Client: The target is a DUF3263 domain-containing protein from Micrococcales. Its site is mostly helical, mixing hydrophobic and charged residues, and the binder is an antibody Fv.

Target: MAILQFERQWWKYAGAKEAAIKELFDMSSTRYYQVLNALIDNPAALAADPMLIKRLRRLRSQRQRTRQARRLGVTV

Starting design: VH: EVQLVESGGGLVQPGGSLRLSCAASGFTVRVSVMHWVRQAPGKGLEWVAYILPFFEKTDYADSVKGRFTISADTSKNTAYLQMNSLRAEDTAVYYCARSRIPITIVRTSVRWYWGQGTLVTVSS VL: DIQMTQSPSSLSASVGDRVTITCRASQDIDYFVAWYQQKPGKAPKLLIYSADSLQSGVPSRFSGSGSGTDFTLTISSLQPEDFATYYCQQSYSLPSTFGQGTKVEIK

Folding the sequences together gives this model.
Amino acid sequence: MAILQFERQWWKYAGAKEAAIKELFDMSSTRYYQVLNALIDNPAALAADPMLIKRLRRLRSQRQRTRQARRLGVTV
Amino acid sequence: EVQLVESGGGLVQPGGSLRLSCAASGFTVRVSVMHWVRQAPGKGLEWVAYILPFFEKTDYADSVKGRFTISADTSKNTAYLQMNSLRAEDTAVYYCARSRIPITIVRTSVRWYWGQGTLVTVSS
Amino acid sequence: DIQMTQSPSSLSASVGDRVTITCRASQDIDYFVAWYQQKPGKAPKLLIYSADSLQSGVPSRFSGSGSGTDFTLTISSLQPEDFATYYCQQSYSLPSTFGQGTKVEIK
């Protein structure tokens, strides 16, 4: 739950999100998003906070599309 | 290098007040868990309070609830313990400590970093 | 809150002895245990974190083991500087809590 609470509030933090993740959780960005993705795919999480979970799922989809567009642009 | 320096301890009469400070360097208090732990003479370690400034969350041991207030000034990278209505049994060395948040589904390090302590004596 | 029950409360030992101190948690805390050494007038010194990981600068005669609810600190060959009080700590959940301590004394 602390990771989901961090996702609600990190925008208030003046420093870089990844630096706050390392300071708070001792996690790399890669590991953090692996954990976050598992949390937001849990049906119980959606039931508990639908607005947050729907927003996080949408942001994940946007990141995946951006990564895929970059790969396609590089390989073209 | 992580450092925590406590100050503000001293001799105070029962019913009095003191404010302890914990000046931090080498990490950011805003994104840490800050703790106060005390140790009465000849006794063990007792957790007193914690603050998570990022989440605006605090908690206290039952023995101090209503009398002590933990706070942080993130612009000064400093945590505080305001101690009111002091009693003889509050006599102890007070340690400040820093930790991260444990994440149980991965193997993260939750090492505590400690200050050297500041002595509070509550005596007539 | 999670209670940490430490055993024994005190022990007497000679230089060279193998010393074992145990700590039991009131619930499953996985590996989120630390062990500290404390000498009079000093802050606790971290020895072991994450149940079995040796802190940098700590002699290899110190080792930790266990998971779940039962944890052990072992000193394989006690040295004169090891006479101190030892504490276990859980950091599985807030608030973090401590065992009552084990005083290791010269026999």

Consultant: All structures and changes in binding discussed here are predictions, not measurements. Numbering is sequential along each chain; binder residues carry VH or VL, and the rest are the target's. Each candidate is compared with the reference, the best design so far.

Client: What do VH R98S and VH R100Y do?

Consultant: The predicted effect is strongly negative. In the reference, VH R98 forms a salt bridge with E23, while VH R100 hydrogen-bonds to the backbone of K22 and E23. The candidate has no reliable pose, but removing positive charges near acidic E23 and D26 is a plausible cause.

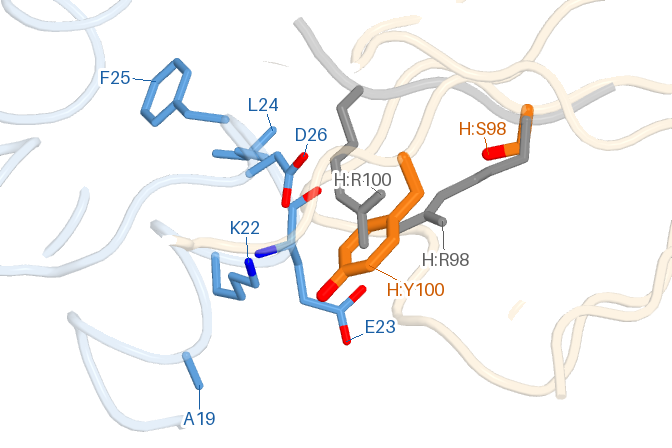
VH R98S and VH R100Y overlaid on the reference pose near K22, E23 and D26, with old side chains gray, new ones orange and target residues blue. These views use one predicted model apiece and draw its polar contacts as dashes; only those that persist from model to model count as bonds in the text.

Client: And VH V106A with VL S96T?

Consultant: This scores above the reference and replaces it. VH V106 lies against R31, whereas the smaller alanine meets M27. VH I103 also reaches M27, and the VH I105 backbone gains a hydrogen bond to R31, so the loop may settle more closely. VL 96 makes no lasting contact either way, though its contribution cannot be separated.

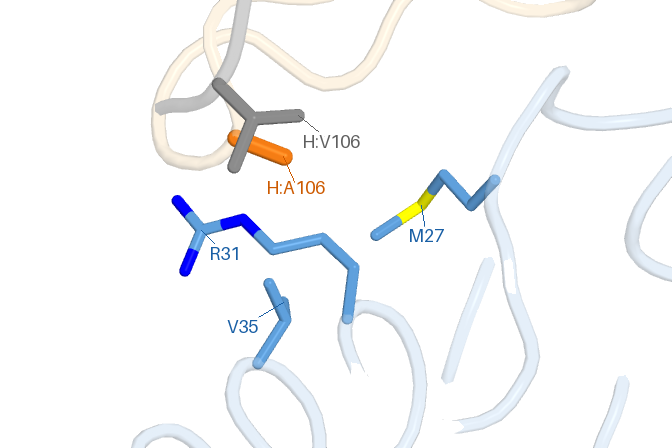
VH V106A beside M27, R31 and V35.

Client: What about VH R98N, VH I103N and VH I105P?

Consultant: They score far below the reference. VH 98 loses its bonds to E23, and polar VH N103 gives up the hydrophobic patch of I3, F25 and M27. VH P105 touches M27, but the isoleucine's contact with V35 and backbone bond to R31 are gone. Any of these losses could matter.

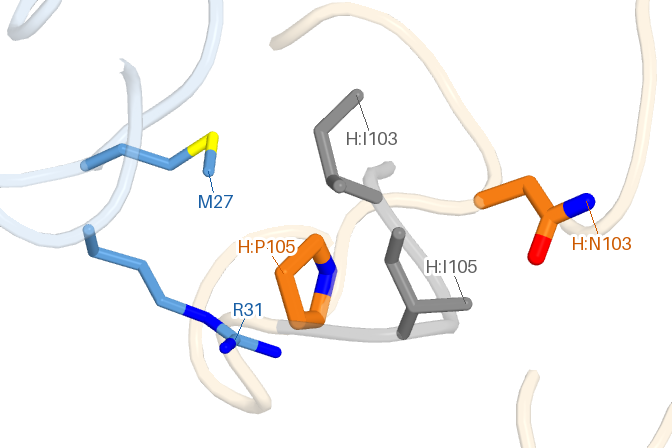
VH I103N and VH I105P near M27 and R31, with the old binder overlaid on the new pose.

Client: How do VH S32D and VH S109Q fare?

Consultant: Their predicted effect is strongly negative. VH S32 only grazes E23 and L24, as VH S109 does D26. The new contacts are uncertain, though an aspartate beside E23 could be repelled.

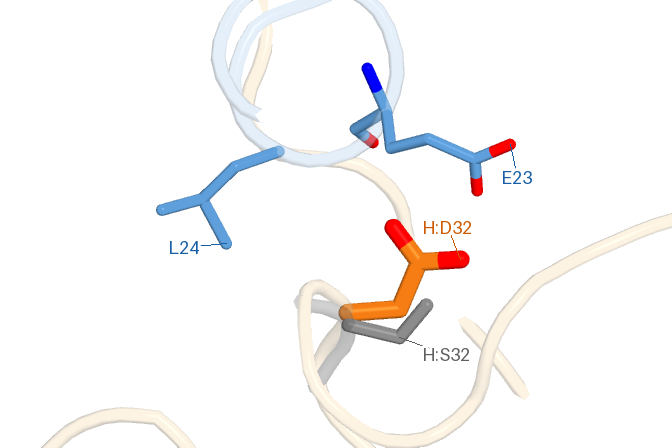
VH S32D overlaid on the reference pose beside E23 and L24.

Client: What happens with VH F54L and VL P95K?

Consultant: The predicted effect is positive, and both are carried forward. Leucine keeps the phenylalanine's contacts with F6, Q9 and W10 but releases Y13. VH E56 gains a salt bridge to K12, while VH F55 leaves L24. A smaller hydrophobic residue may let the loop shift favorably. VL 95 has no steady contact before or after, and neither mutation is tested alone.

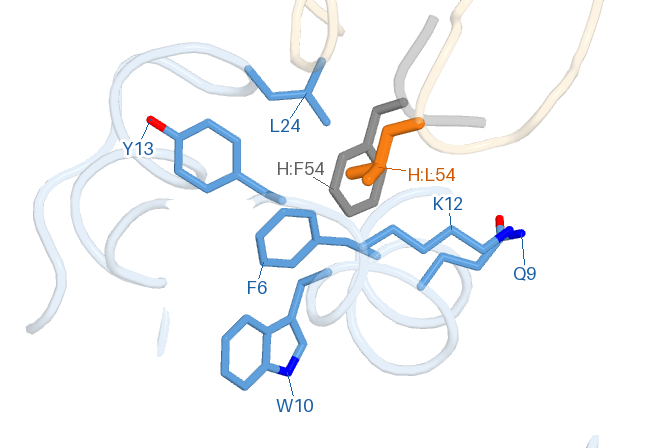
VH F54L among F6, Q9, W10, K12 and Y13.

Client: And VH S32D with VH I101V?

Consultant: That pair falls far below the reference. VH I101 nestles against A2, L24 and F25, sharing a backbone hydrogen bond with L24. No dependable pose emerges for the candidate. Valine may fill that space less well, and the aspartate is again suspect.

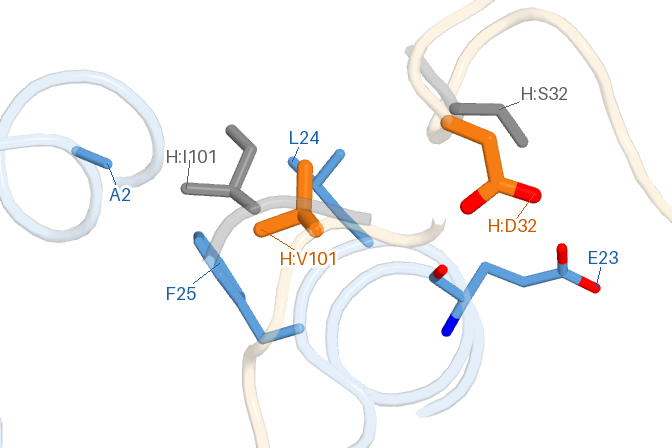
VH I101V and VH S32D superimposed on the reference pose near A2, E23, L24 and F25.

Client: What about VH F55Y and VH R100H?

Consultant: The predicted effect is large and negative. VH F55 rests on A2, Q5, F6 and Q9, and VH R100 bonds to the E23 backbone. With the new pose unresolved, I can only infer that the added hydroxyl fits poorly or that histidine lacks arginine's reach and charge.

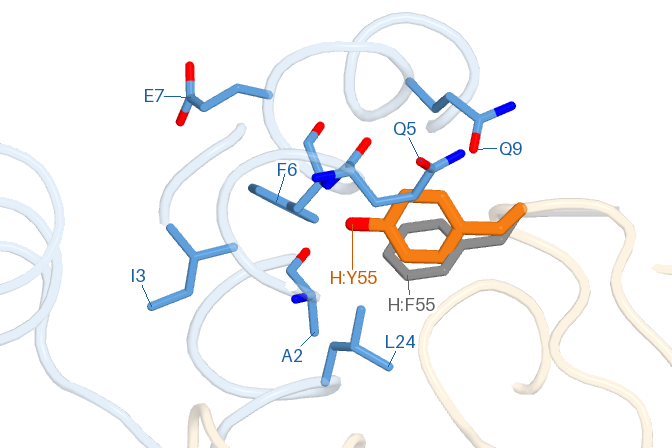
VH F55Y placed on the reference pose near A2, Q5, F6 and Q9.

Client: How does VH R30W with VH T108L compare?

Consultant: It scores below the reference. Tryptophan extends the arginine's Y13 contact to K12 and A14, and leucine keeps the threonine's contact with M27. However, VH I105 loses its bond to R31 and VH A106 leaves M27, which may outweigh the extra packing.

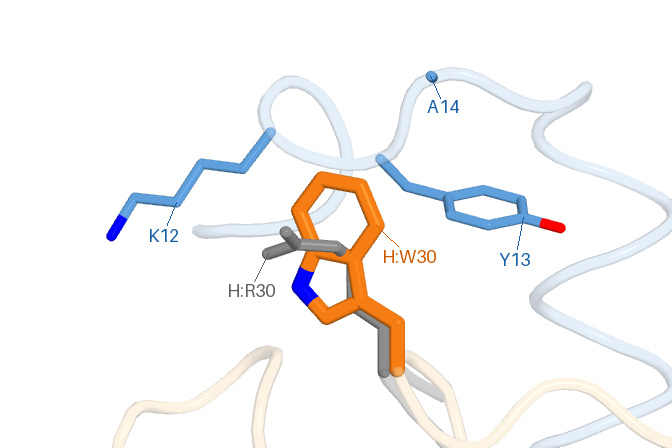
VH R30W beside K12, Y13 and A14.

Client: And VH S32N with VH I105Y?

Consultant: This candidate lands far below the reference. Asparagine gains a hydrogen bond to E23, but VH R98 loses both its salt bridge and its hydrogen bond there. Tyrosine keeps V35 and adds I3, while the backbone bond to R31 disappears. New contacts with D26 apparently cannot compensate.

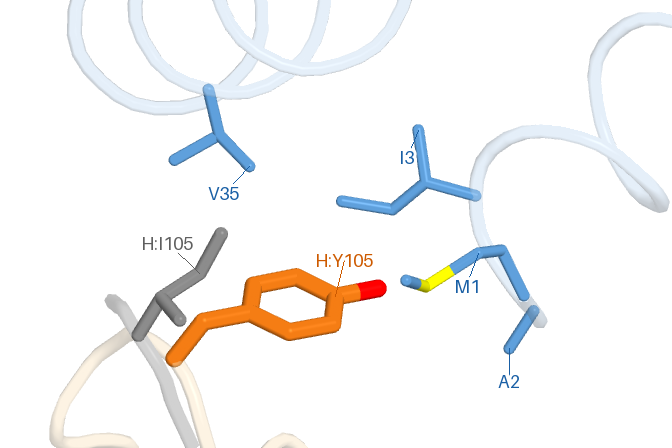
VH I105Y near I3 and V35.

Client: What do VH F55N and VH E56W do?

Consultant: They have a strongly negative predicted effect. They remove the aromatic ring lying against F6 and the charge paired with K12. That is a likely explanation, although the candidate cannot be placed reliably.

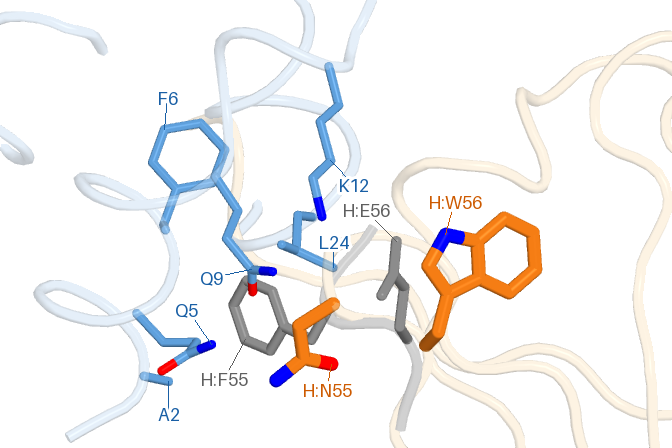
VH F55N and VH E56W overlaid on the reference pose near Q5, F6, Q9 and K12.

Client: What about VH T28K with VH L54I?

Consultant: The pair scores far below the reference. VH T28 bonds to E23 through its backbone, and VH L54 sits against F6, Q9 and W10. Isoleucine branches closer to the backbone and might fit awkwardly, but without a trustworthy pose the contacts leave the cause open.

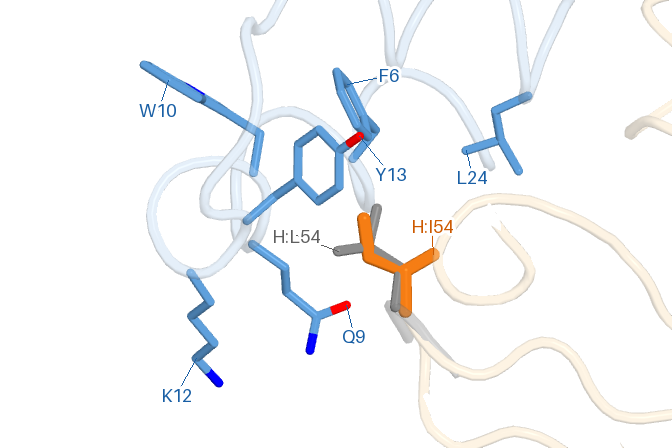
VH L54I among F6, Q9 and W10.

Client: And VH V31A with VH R98W?

Consultant: The predicted effect is sharply negative. VH V31 touches Y13, A20 and E23, and alanine offers less surface. Tryptophan cannot reproduce the VH R98 salt bridge to E23. Both could hurt, though the new arrangement is uncertain.

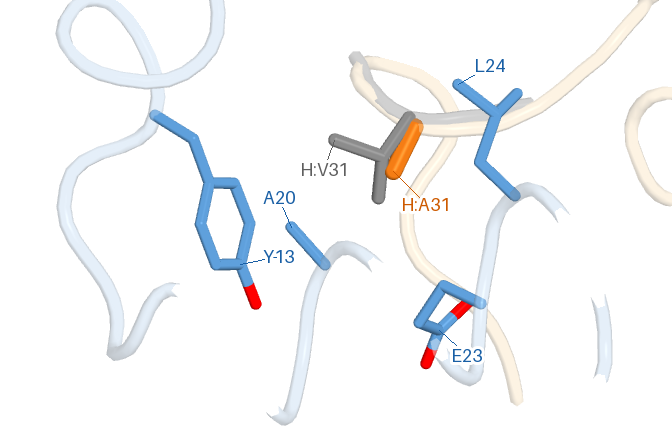
VH V31A superimposed on the reference pose near Y13, A20 and E23.

Client: How do VH L52F and VH F55D fare?

Consultant: They come in far below the reference. VH L52 only brushes L24, so a bulkier ring might crowd the loop, while aspartate puts charge where VH F55 meets hydrophobic A2 and F6. No convincing pose is available to check either idea.

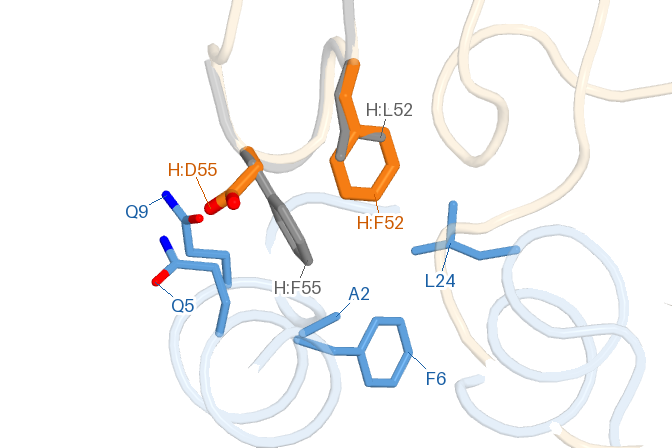
VH F55D and VH L52F placed on the reference pose near A2, F6 and L24.

Client: What happens with VH T28D, VH I105T and VH W112T?

Consultant: The predicted effect is positive, making this the reference. VH D28 keeps the backbone bond to E23, and VH T105 keeps the one to R31 while releasing V35. Such bonds can survive a side-chain swap. VH F55 regains L24, VH R98 loses its hydrogen bond to the E23 backbone but retains the salt bridge, and VH 112 has no stable contact in either form. These contacts do not clearly explain the gain.

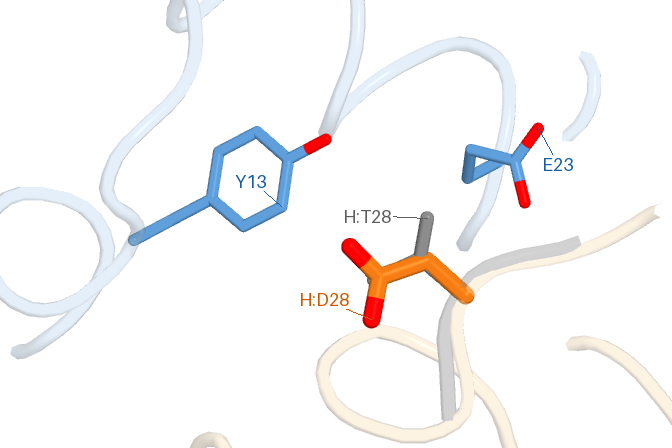
VH T28D near Y13 and E23.

Client: And VH F27W with VL D52S?

Consultant: The predicted effect is about neutral, so the reference stands. Either ring at VH 27 only skims E23, and VL 52 makes no lasting contact. VH R98 recovers its bond to the E23 backbone while VH D28 loses its own bond to E23, perhaps an even trade.

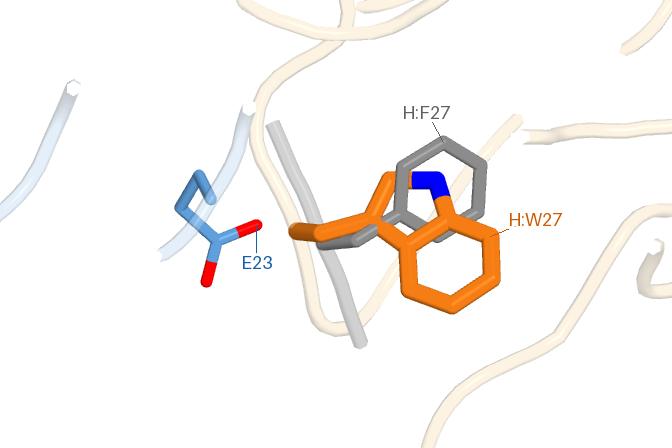
VH F27W beside E23.

Client: Which design is best overall?

Consultant: The one carrying VH T28D, VH F54L, VH I105T, VH V106A, VH W112T, VL P95K and VL S96T. It scores far above the start, with moderate confidence in its predicted interface.

Final design: VH: EVQLVESGGGLVQPGGSLRLSCAASGFDVRVSVMHWVRQAPGKGLEWVAYILPLFEKTDYADSVKGRFTISADTSKNTAYLQMNSLRAEDTAVYYCARSRIPITTARTSVRTYWGQGTLVTVSS VL: DIQMTQSPSSLSASVGDRVTITCRASQDIDYFVAWYQQKPGKAPKLLIYSADSLQSGVPSRFSGSGSGTDFTLTISSLQPEDFATYYCQQSYSLKTTFGQGTKVEIK

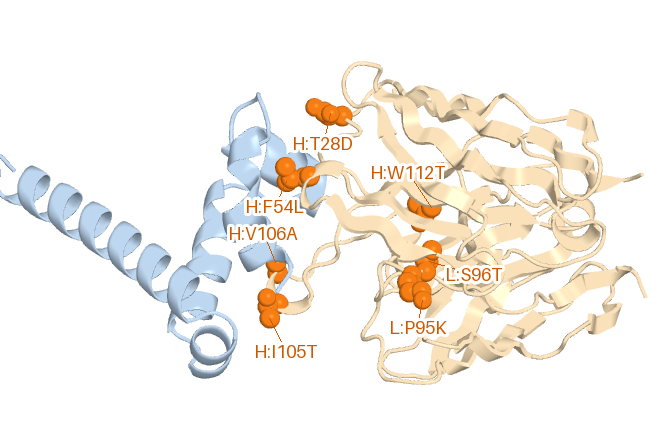
The final complex, with the target pale blue, the binder pale orange and side chains that differ from the start as orange spheres.

Client: So what does this target want from a binder?

Consultant: The predictions favor an interface carried by the VH loops. Arginines at VH 98 and VH 100 engage E23 and its surroundings, and VH E56 pairs with K12. Hydrophobic VH L54 and VH F55 cover the helix around F6, VH V31 meets Y13 and A20, and VH I101 and VH I103 cover the patch around F25. Small VH A106 suits M27, while at VH 105 the backbone bond to R31 seems more valuable than bulk.

Because the mutations come in groups, these preferences are inferences. The predictions favor keeping serine at VH 32, and they argue against replacing either arginine, putting polar residues at VH 55 or VH 103, or adding bulk at the expense of existing bonds to E23 and R31.